# Binder design against a PRC-barrel domain-containing protein from Chloroflexales

Target, a PRC-barrel domain-containing protein (possibly one domain of a longer chain): MLLSLHATVYCHTTPCGVVSGVFFDRPSLRLTSILVQEQGLLAAERLVPVLAIDSVTDNTITLTITDDEFTECDPFSEPIEMYHLDPEPSTAIQLPLLRRHARVMASNGRIGRVSALHLDADWRIVAILLHRGYWWGSRDISIPIHLVATIDEFLVTLTVRRDEIASLAAKQ

Starting design, a 67-residue minibinder and the first "current lead": SEEEKLIEIVKLIFRLAKEGGESAYVPIVPILLELEAAGIMTSEQAEATRYEVADIIEDEKERRRKQ

Modelled complex:
Amino acid sequence: MLLSLHATVYCHTTPCGVVSGVFFDRPSLRLTSILVQEQGLLAAERLVPVLAIDSVTDNTITLTITDDEFTECDPFSEPIEMYHLDPEPSTAIQLPLLRRHARVMASNGRIGRVSALHLDADWRIVAILLHRGYWWGSRDISIPIHLVATIDEFLVTLTVRRDEIASLAAKQ
Amino acid sequence: SEEEKLIEIVKLIFRLAKEGGESAYVPIVPILLELEAAGIMTSEQAEATRYEVADIIEDEKERRRKQ
């Protein structure tokens, strides 16, 4: 299944937020929770267990919980360095979290940013979709998980070079 | 069309980022906020534009450092 990291999240039929990241178990690469940014002025983030997900479509996630139950999900808060052009990891413990727009780095340089994940029936990450270019002339490139070295909140590193990714993209 | 005009505006923003470097980021952010508030850009488009501006600025910073 394809999980967009910009998916709109519905509490039944009512939109309650937008995906902003995913938590995962590092050894298994199973998603454990999605991070949902609330609608509204505060733009607070909440942890929603994957067990609360009823369905996943291209750009939409429907939860089994109501908007009242969603507001009872655990809040998530972390320091954000607002003056930086791009978020960087703090000196704090690296969370098993992957955010939308995380940089994707080949062994020899930057290639794009994370836009979506391919998941199996057990919520395991089987591929990472990276976005190159802009909405009018871009395409997503599917990176099989075996080519991924590390997954961190703002950074995904690959075991292969940029030209190998270009060759992979041409075959898709 | 309005979409074609938006695309040309975004291309101008990218040229400004490339030429102005870090100094261009300060005026670009309010421009993107205004375009979003006016409904000309979606939140997703404005966010994607901001990240591409950041990438352009970092690429130019590294190019100049190597010179």

The verdicts on binding below rest on how the interfaces of predicted structures score, so structures and outcomes alike are computed, not measured.

1. The first design carries E47Q and E58R, both on the binder's helix 3. Glu47 hydrogen-bonds to the target's His6 and His101 and forms a salt bridge with its Arg100; Glu58 only grazes Arg103. Are these mutations likely to hurt the interaction with the target? Yes, the prediction is weaker binding, and the current lead stays. Gln47 keeps a hydrogen bond to Arg100 and packing on His101, but loses the salt bridge and the His6 contact. Arg58 pairs with the target's Asp86, yet sits near Arg103 and Arg113, which share its positive charge. Either change could be the costly one; the pair doesn't say which.

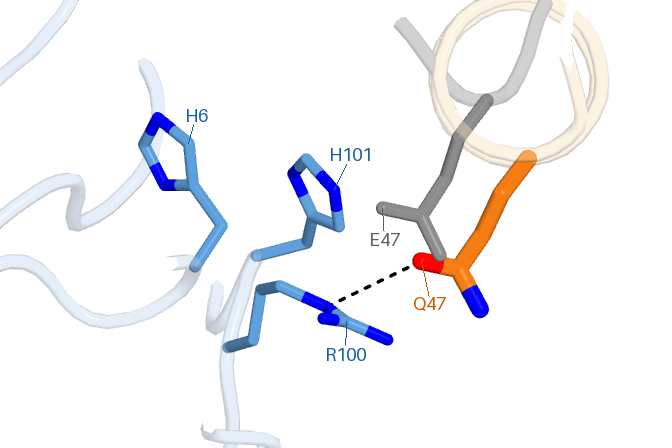
Close-up of E47Q, with the old side chain in gray, the new one in orange and the target's His6, Arg100 and His101 in blue. Only one of the repeated predictions is pictured each time, with dashes for its possible hydrogen bonds; the text counts only contacts that most of the models share.

2. Now take position 47 alone, with E47R. The residue being replaced is the same Glu47, bonded to His6 and His101 and salt-bridged to Arg100. Does this turn the current lead into a better or a worse binder? A much worse one, by prediction, and the mutation is dropped. The model no longer places the binder with confidence, so there are no new contacts to read. The likely reason is charge: arginine reverses the sign at a spot facing the target's own Arg100, turning attraction into repulsion.

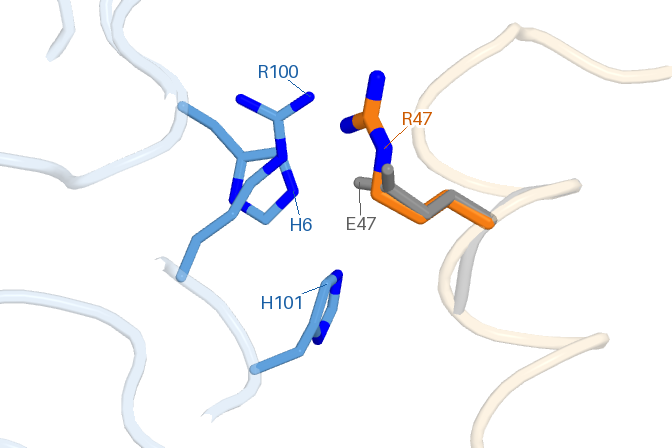
Close-up of E47R, the variant laid onto the earlier design's pose, with the target's His6, Arg100 and His101.

3. What is the verdict on E44K with I57L? Both positions are on helix 3. Glu44 packs against the target's His6, and Ile57 against Leu85, a loop residue. The verdict is unfavourable, with weaker binding predicted, and the current lead is kept. Neither Lys44 nor Leu57 holds a steady contact with the target, and the binder's Tyr25 and Ala54 also lose their packing on Leu85. The weaker result probably reflects this loss of contact at both ends of the helix, though the two mutations can't be told apart.

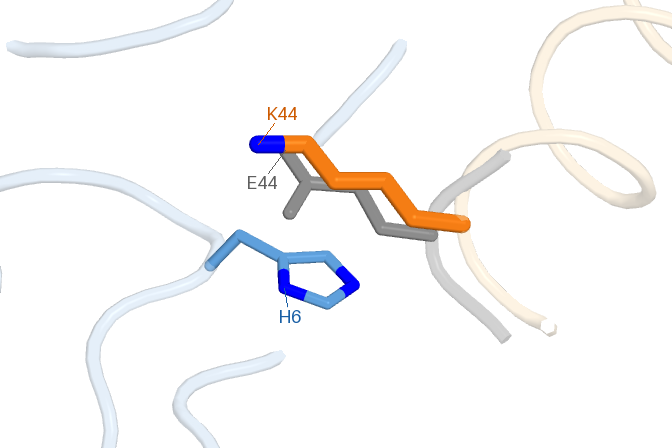
Close-up of E44K, with the target's His6.

4. Does I7M together with M41H give better affinity for the target than the current lead has? Ile7, on helix 1, packs on the target's Trp136; Met41, in a loop, just brushes Trp135. No: much poorer affinity is predicted, and neither mutation is carried forward. The modelled complex loses its confident placement. Methionine is hydrophobic, as isoleucine is, so a simple loss of greasy character at position 7 doesn't account for the drop. The contacts leave the cause open, and the two changes came together.

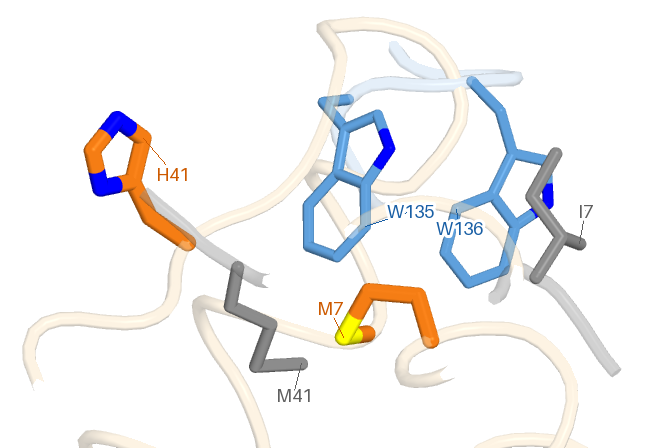
Close-up of I7M and M41H, the variant laid onto the earlier design's pose, with the target's Trp135 and Trp136.

5. The next design pairs E47R with Y51A, one helical turn apart on helix 3. Glu47 has the polar contacts already described, and Tyr51 packs on the target's His101 and Arg113. Is this variant predicted to bind more strongly? No, it appears to bind far more weakly, and the current lead stands. No trustworthy arrangement of the two chains emerges. E47R had already failed by itself in the predictions, so this result adds little about Y51A, although alanine does remove the whole aromatic ring.

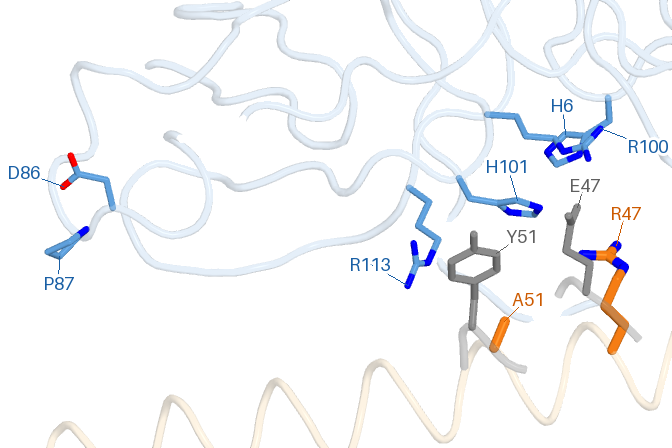
Close-up of E47R and Y51A, with the target's His6, Asp86, Pro87, Arg100, His101 and Arg113.

6. Asp55, on helix 3, forms salt bridges with the target's Arg110 and Arg113, while lying close to Asp86, which has the same charge. Is the binder a worse one after D55Y than the current lead is? Yes, it is predicted to bind much worse, and Asp55 stays. The model can't settle on a pose. Tyrosine is bulky and carries no negative charge, so the probable cost is the loss of both salt bridges to the arginines, a larger matter than any relief from Asp86.

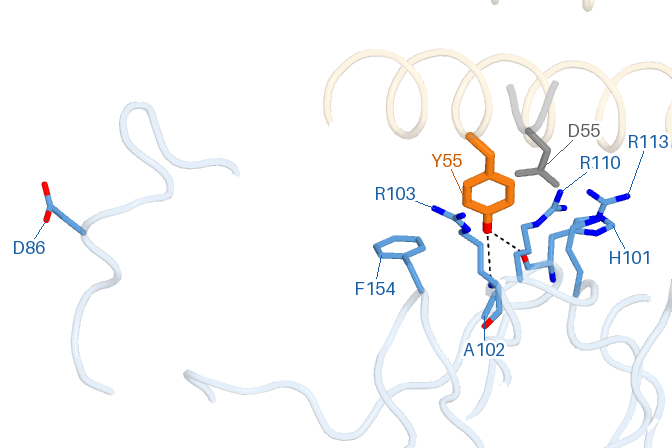
Close-up of D55Y, with the target's Asp86, His101, Ala102, Arg103, Arg110, Arg113 and Phe154.

7. On helix 2, Tyr25 packs on the target's Leu85 and Glu22 lightly touches the same residue. Are E22S and Y25S, made together, likely to hurt the interaction? Yes, and badly, according to the prediction; the current lead is unchanged. Confidence in the docked arrangement disappears. Serine is small and polar, so at position 25 it offers little to a hydrophobic leucine. That is a plausible reason for the drop, but E22S was present too and its share is unknown.

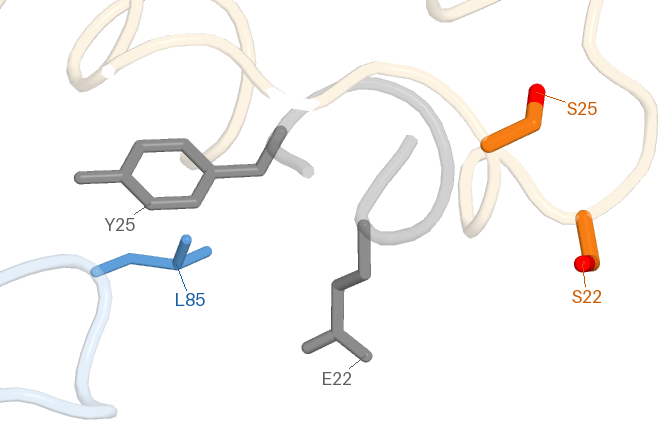
Close-up of Y25S and E22S, the variant laid onto the earlier design's pose, with the target's Leu85.

8. Consider V10A on helix 1 with A48S on helix 3. Val10 packs on both Trp135 and Trp136 of the target, and Ala48 barely reaches His101. Does the pair make a better or a worse binder? A better one, by prediction, and this design becomes the current lead. Ala10 keeps only Trp136, while Ser48 now packs on Trp135. On helix 2, Tyr25 gains a hydrogen bond to the backbone of Met82 and packing on Tyr83, and Val29 gains packing on Met82. These extra contacts probably help, but nothing separates the two mutations.

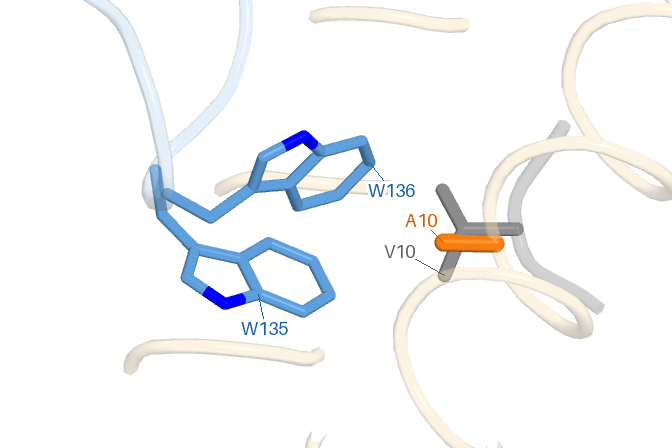
Close-up of V10A, with the target's Trp135 and Trp136.

9. What is the verdict on T49I and D59N, both on helix 3? Thr49 just touches the target's Trp135, and Asp59 forms a salt bridge with Arg110. Unfavourable: weaker binding is predicted, and neither mutation is kept. Ile49 does pack on Trp135, but Gln45 loses that same tryptophan. Asn59 keeps a hydrogen bond to Arg110 without the salt bridge, since asparagine is neutral. Packing of Glu47 on Arg100 and of Asp55 on Arg110 also goes. Lost charge pairing may be part of the cost, but the design doesn't isolate it.

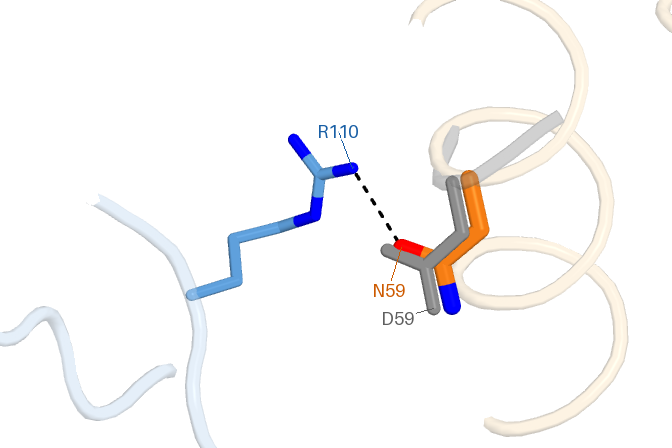
Close-up of D59N, with the target's Arg110.

10. Does E47Y with D59N give better affinity than the current lead has? In this lead Glu47 salt-bridges Arg100, hydrogen-bonds to His101 and packs on both, while Asp59 pairs with Arg110. No, poorer affinity is predicted, and the lead stays. Tyr47 hydrogen-bonds to the target's Gln37 and Arg100, and Asn59 to Arg110. The binder's Glu62 gains a salt bridge with Arg110, but Asp55 loses its own. Two acidic side chains facing arginines have become neutral, which likely weakens the charge match; their separate shares are unknown.

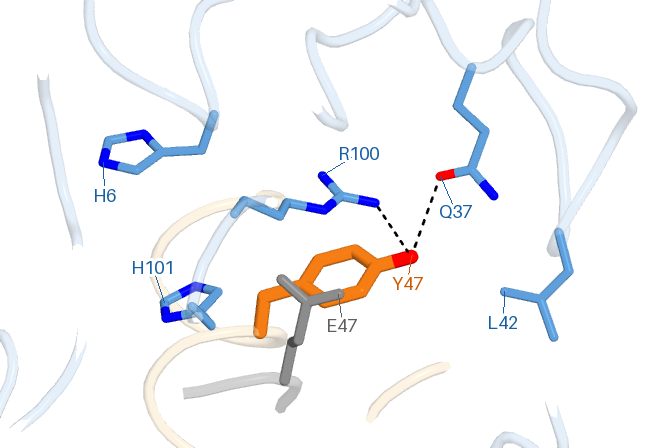
Close-up of E47Y, with the target's His6, Gln37, Leu42, Arg100 and His101.

11. Y51Q changes a single residue at the middle of helix 3, where Tyr51 packs on His101 and Arg113 of the target. Is the variant predicted to bind more strongly? No, it appears to bind far more weakly, and Tyr51 is retained. The predicted complex has no dependable pose. Glutamine is polar and has no ring, so it probably can't replace the broad aromatic surface that tyrosine lays against the histidine and arginine. Here the mutation stands alone, so the loss can be assigned to this position.

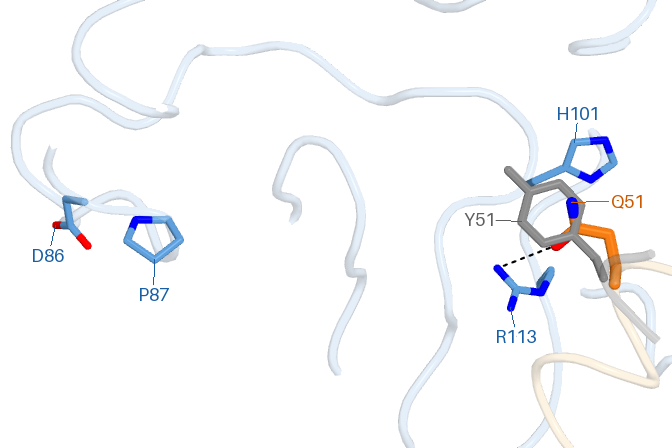
Close-up of Y51Q, with the target's Asp86, Pro87, His101 and Arg113.

12. E47I and S48E alter neighbours on helix 3. Glu47 holds Arg100 and His101, and Ser48 packs on Trp135. Is the binder worse after these mutations than the current lead is? Yes, much worse by prediction, and both are discarded. The model gives no confident placement. Isoleucine can neither pair with Arg100 nor hydrogen-bond to His101 through its side chain, which is a likely part of the problem. Glu48 also puts a new charge beside a tryptophan, and the two effects can't be divided.

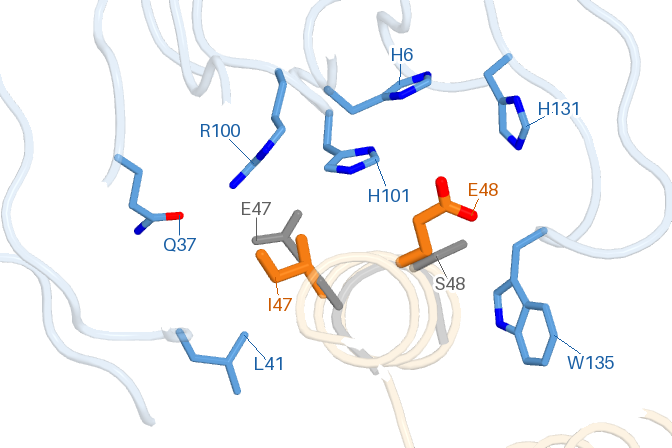
Close-up of E47I and S48E, with the target's His6, Gln37, Leu41, Arg100, His101, His131 and Trp135.

13. Are K11V, on helix 1, and D59M, on helix 3, likely to hurt the interaction? Lys11 packs along the target's Trp136, and Asp59 forms its salt bridge with Arg110. Yes, severely, the prediction says, and the current lead remains. Once more the binder has no reliable position on the target. Methionine is uncharged and can't form a salt bridge with Arg110, so that loss is a reasonable suspect. The part played by K11V is unresolved.

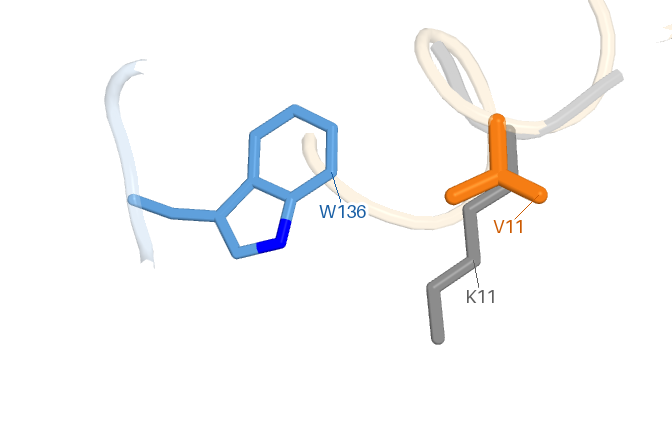
Close-up of K11V, with the target's Trp136.

14. Glu52, on helix 3, packs on the target's Gly133 and Tyr134, in the loop that leads into the two tryptophans. Does E52Q make a better or a worse binder? Better, by prediction, and Gln52 enters the current lead. Its side chain hydrogen-bonds to the backbone of Gly133 and Trp135 and still packs on Tyr134. Glutamine is about the size of glutamate but neutral, and the likely gain is polar bonding to the loop without a charge that has no partner there. No other mutation shares the credit.

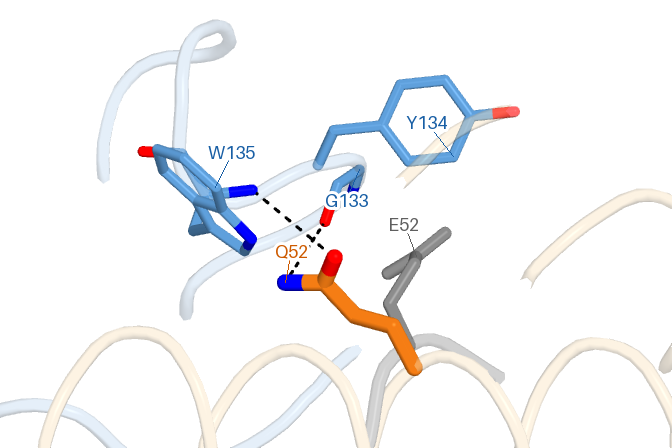
Close-up of E52Q, with the target's Gly133, Tyr134 and Trp135.

15. What is the verdict on R50A and D55E? On helix 3, Arg50 packs on the target's Met82 and Asp55 salt-bridges Arg113. Strongly unfavourable: much weaker binding is predicted, and the lead is unchanged. Ala50 holds no steady contact. Glu55 reaches Arg103, Arg110 and Arg113, Ile7 gains Trp135 and Glu47 gains His6. Yet the binder's pose shifts, and Tyr25 loses its hydrogen bonds to the backbone of Met82 and His84 and its packing on Tyr83. Those losses may outweigh the new salt bridges, but neither mutation can be blamed alone.

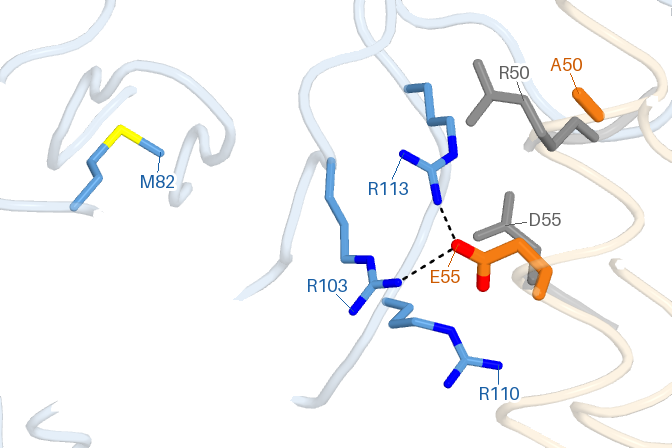
Close-up of D55E and R50A, with the target's Met82, Arg103, Arg110 and Arg113.

16. Does D59E, which lengthens the side chain that salt-bridges Arg110, give better affinity than the current lead has? No, about equal affinity is predicted, and Asp59 stays. Glu59 makes only a faint contact with Arg110, so the modelled salt bridge is lost without a visible penalty. Both residues are negatively charged, and keeping that charge near the arginine may be enough; the contacts alone don't explain the tie.

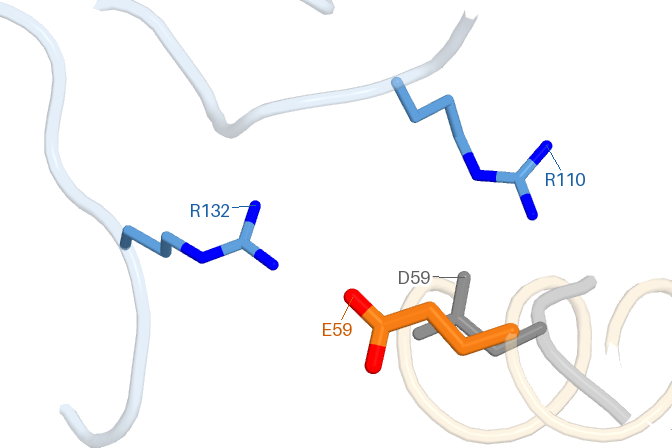
Close-up of D59E, with the target's Arg110 and Arg132.

17. Ile7 packs on the target's Trp136 from helix 1, and Arg50 on Met82 from helix 3. Is the variant with I7K and R50M predicted to bind more strongly? No, it appears to bind more weakly, and it is set aside. Lys7 still packs on Trp136, and Met50 moves to Leu85. Tyr51 gains Leu85 and Gln52 gains Gly133, but Tyr25 loses its backbone hydrogen bonds to Met82 and His84 and its packing on Tyr83. That loss on helix 2 is the likeliest cost, whichever mutation brings it about.

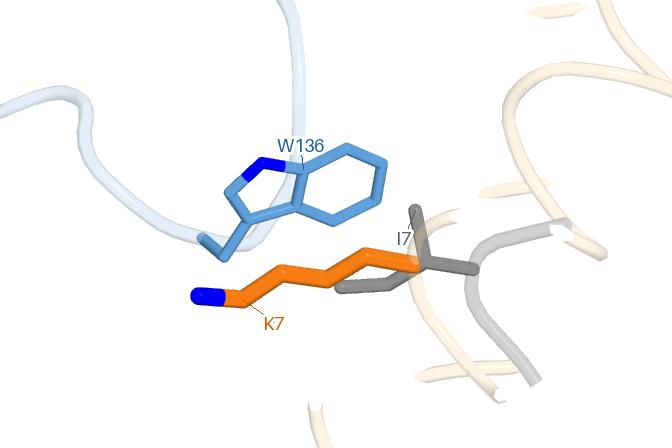
Close-up of I7K, with the target's Trp136.

18. A10N and K11F sit side by side on helix 1, where Ala10 and Lys11 both pack on the target's Trp136. Is the binder worse after them than the current lead is? No, it is predicted to bind about the same, and the lead is kept. Asn10 hydrogen-bonds to Trp135 and packs on both tryptophans, while Phe11 packs on Tyr134 and Trp136. Against that, Pro30 loses Tyr83 and Gln52 loses its bond to the backbone of Trp135. Gains and losses may roughly cancel.

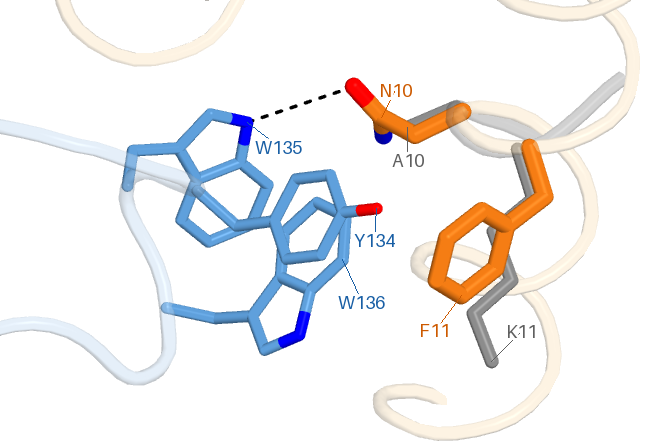
Close-up of A10N and K11F, with the target's Tyr134, Trp135 and Trp136.

19. Are E44D and I56V, both on helix 3, likely to hurt the interaction? Glu44 packs on the target's His6, and Ile56 has no steady contact. No, they should help: better binding is predicted, and the pair joins the current lead. Asp44 still packs on His6 and now hydrogen-bonds to it as well. Val56 lightly touches Tyr134, and Glu22 gains packing on Leu85, while Pro30 loses Tyr83. The new bond to His6 is the likeliest source of the gain, though I56V can't be ruled out.

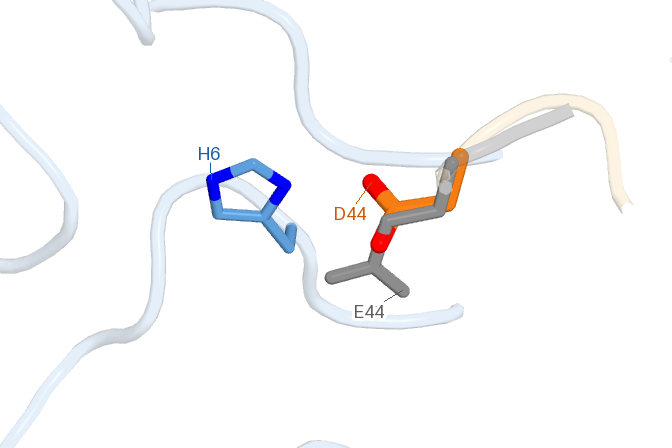
Close-up of E44D, with the target's His6.

The last current lead is also the best design overall, predicted to bind far better than the start. It carries V10A, A48S, E52Q, E44D and I56V: SEEEKLIEIAKLIFRLAKEGGESAYVPIVPILLELEAAGIMTSDQAESTRYQVADVIEDEKERRRKQ

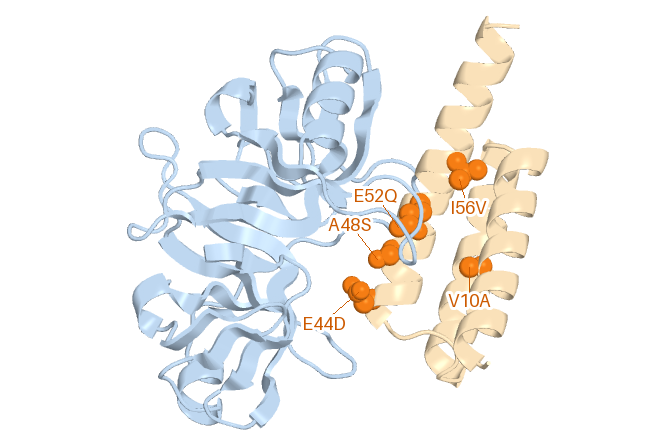
The whole final complex, with the target in pale blue, the binder in pale orange and the side chains that differ from the start as orange spheres.

What, then, do the predictions favor against this target? Most firmly, acidic side chains on helix 3 facing its arginines. Position 47 wants glutamate for Arg100 and His101: arginine alone fails badly, and every design with glutamine, tyrosine or isoleucine there also does worse, though each had a companion mutation. Position 55 wants aspartate for Arg110 and Arg113; tyrosine fails, and glutamate was tried only alongside R50A. At position 59 either acid serves, while designs with a neutral residue fall behind, always in company.

Position 51 needs its tyrosine against His101 and Arg113. Tyr25 looks similarly valuable, since it reaches Met82, Tyr83, His84 and Leu85, but its replacement was tested only together with E22S.

Around the loop from Gly133 to Trp136, the predictions favor a neutral, hydrogen-bonding side chain at position 52, where glutamine clearly beats glutamate. Serine at 48 and alanine at 10 arrived together, so their merits remain joined. Positions 10 and 11 appear tolerant, since asparagine and phenylalanine there match the lead. Ile7 is best left alone, as both designs that changed it did worse, with the cause unsettled. Near His6, a short acid at position 44 looks favorable and lysine doubtful, each judged from a paired design.

The things to avoid are positive charge facing Arg100, loss of negative charge near Arg110 and Arg113, and changes that pull Tyr25 away from its loop. A new contact is no guarantee: several designs gained some and were still predicted to bind worse.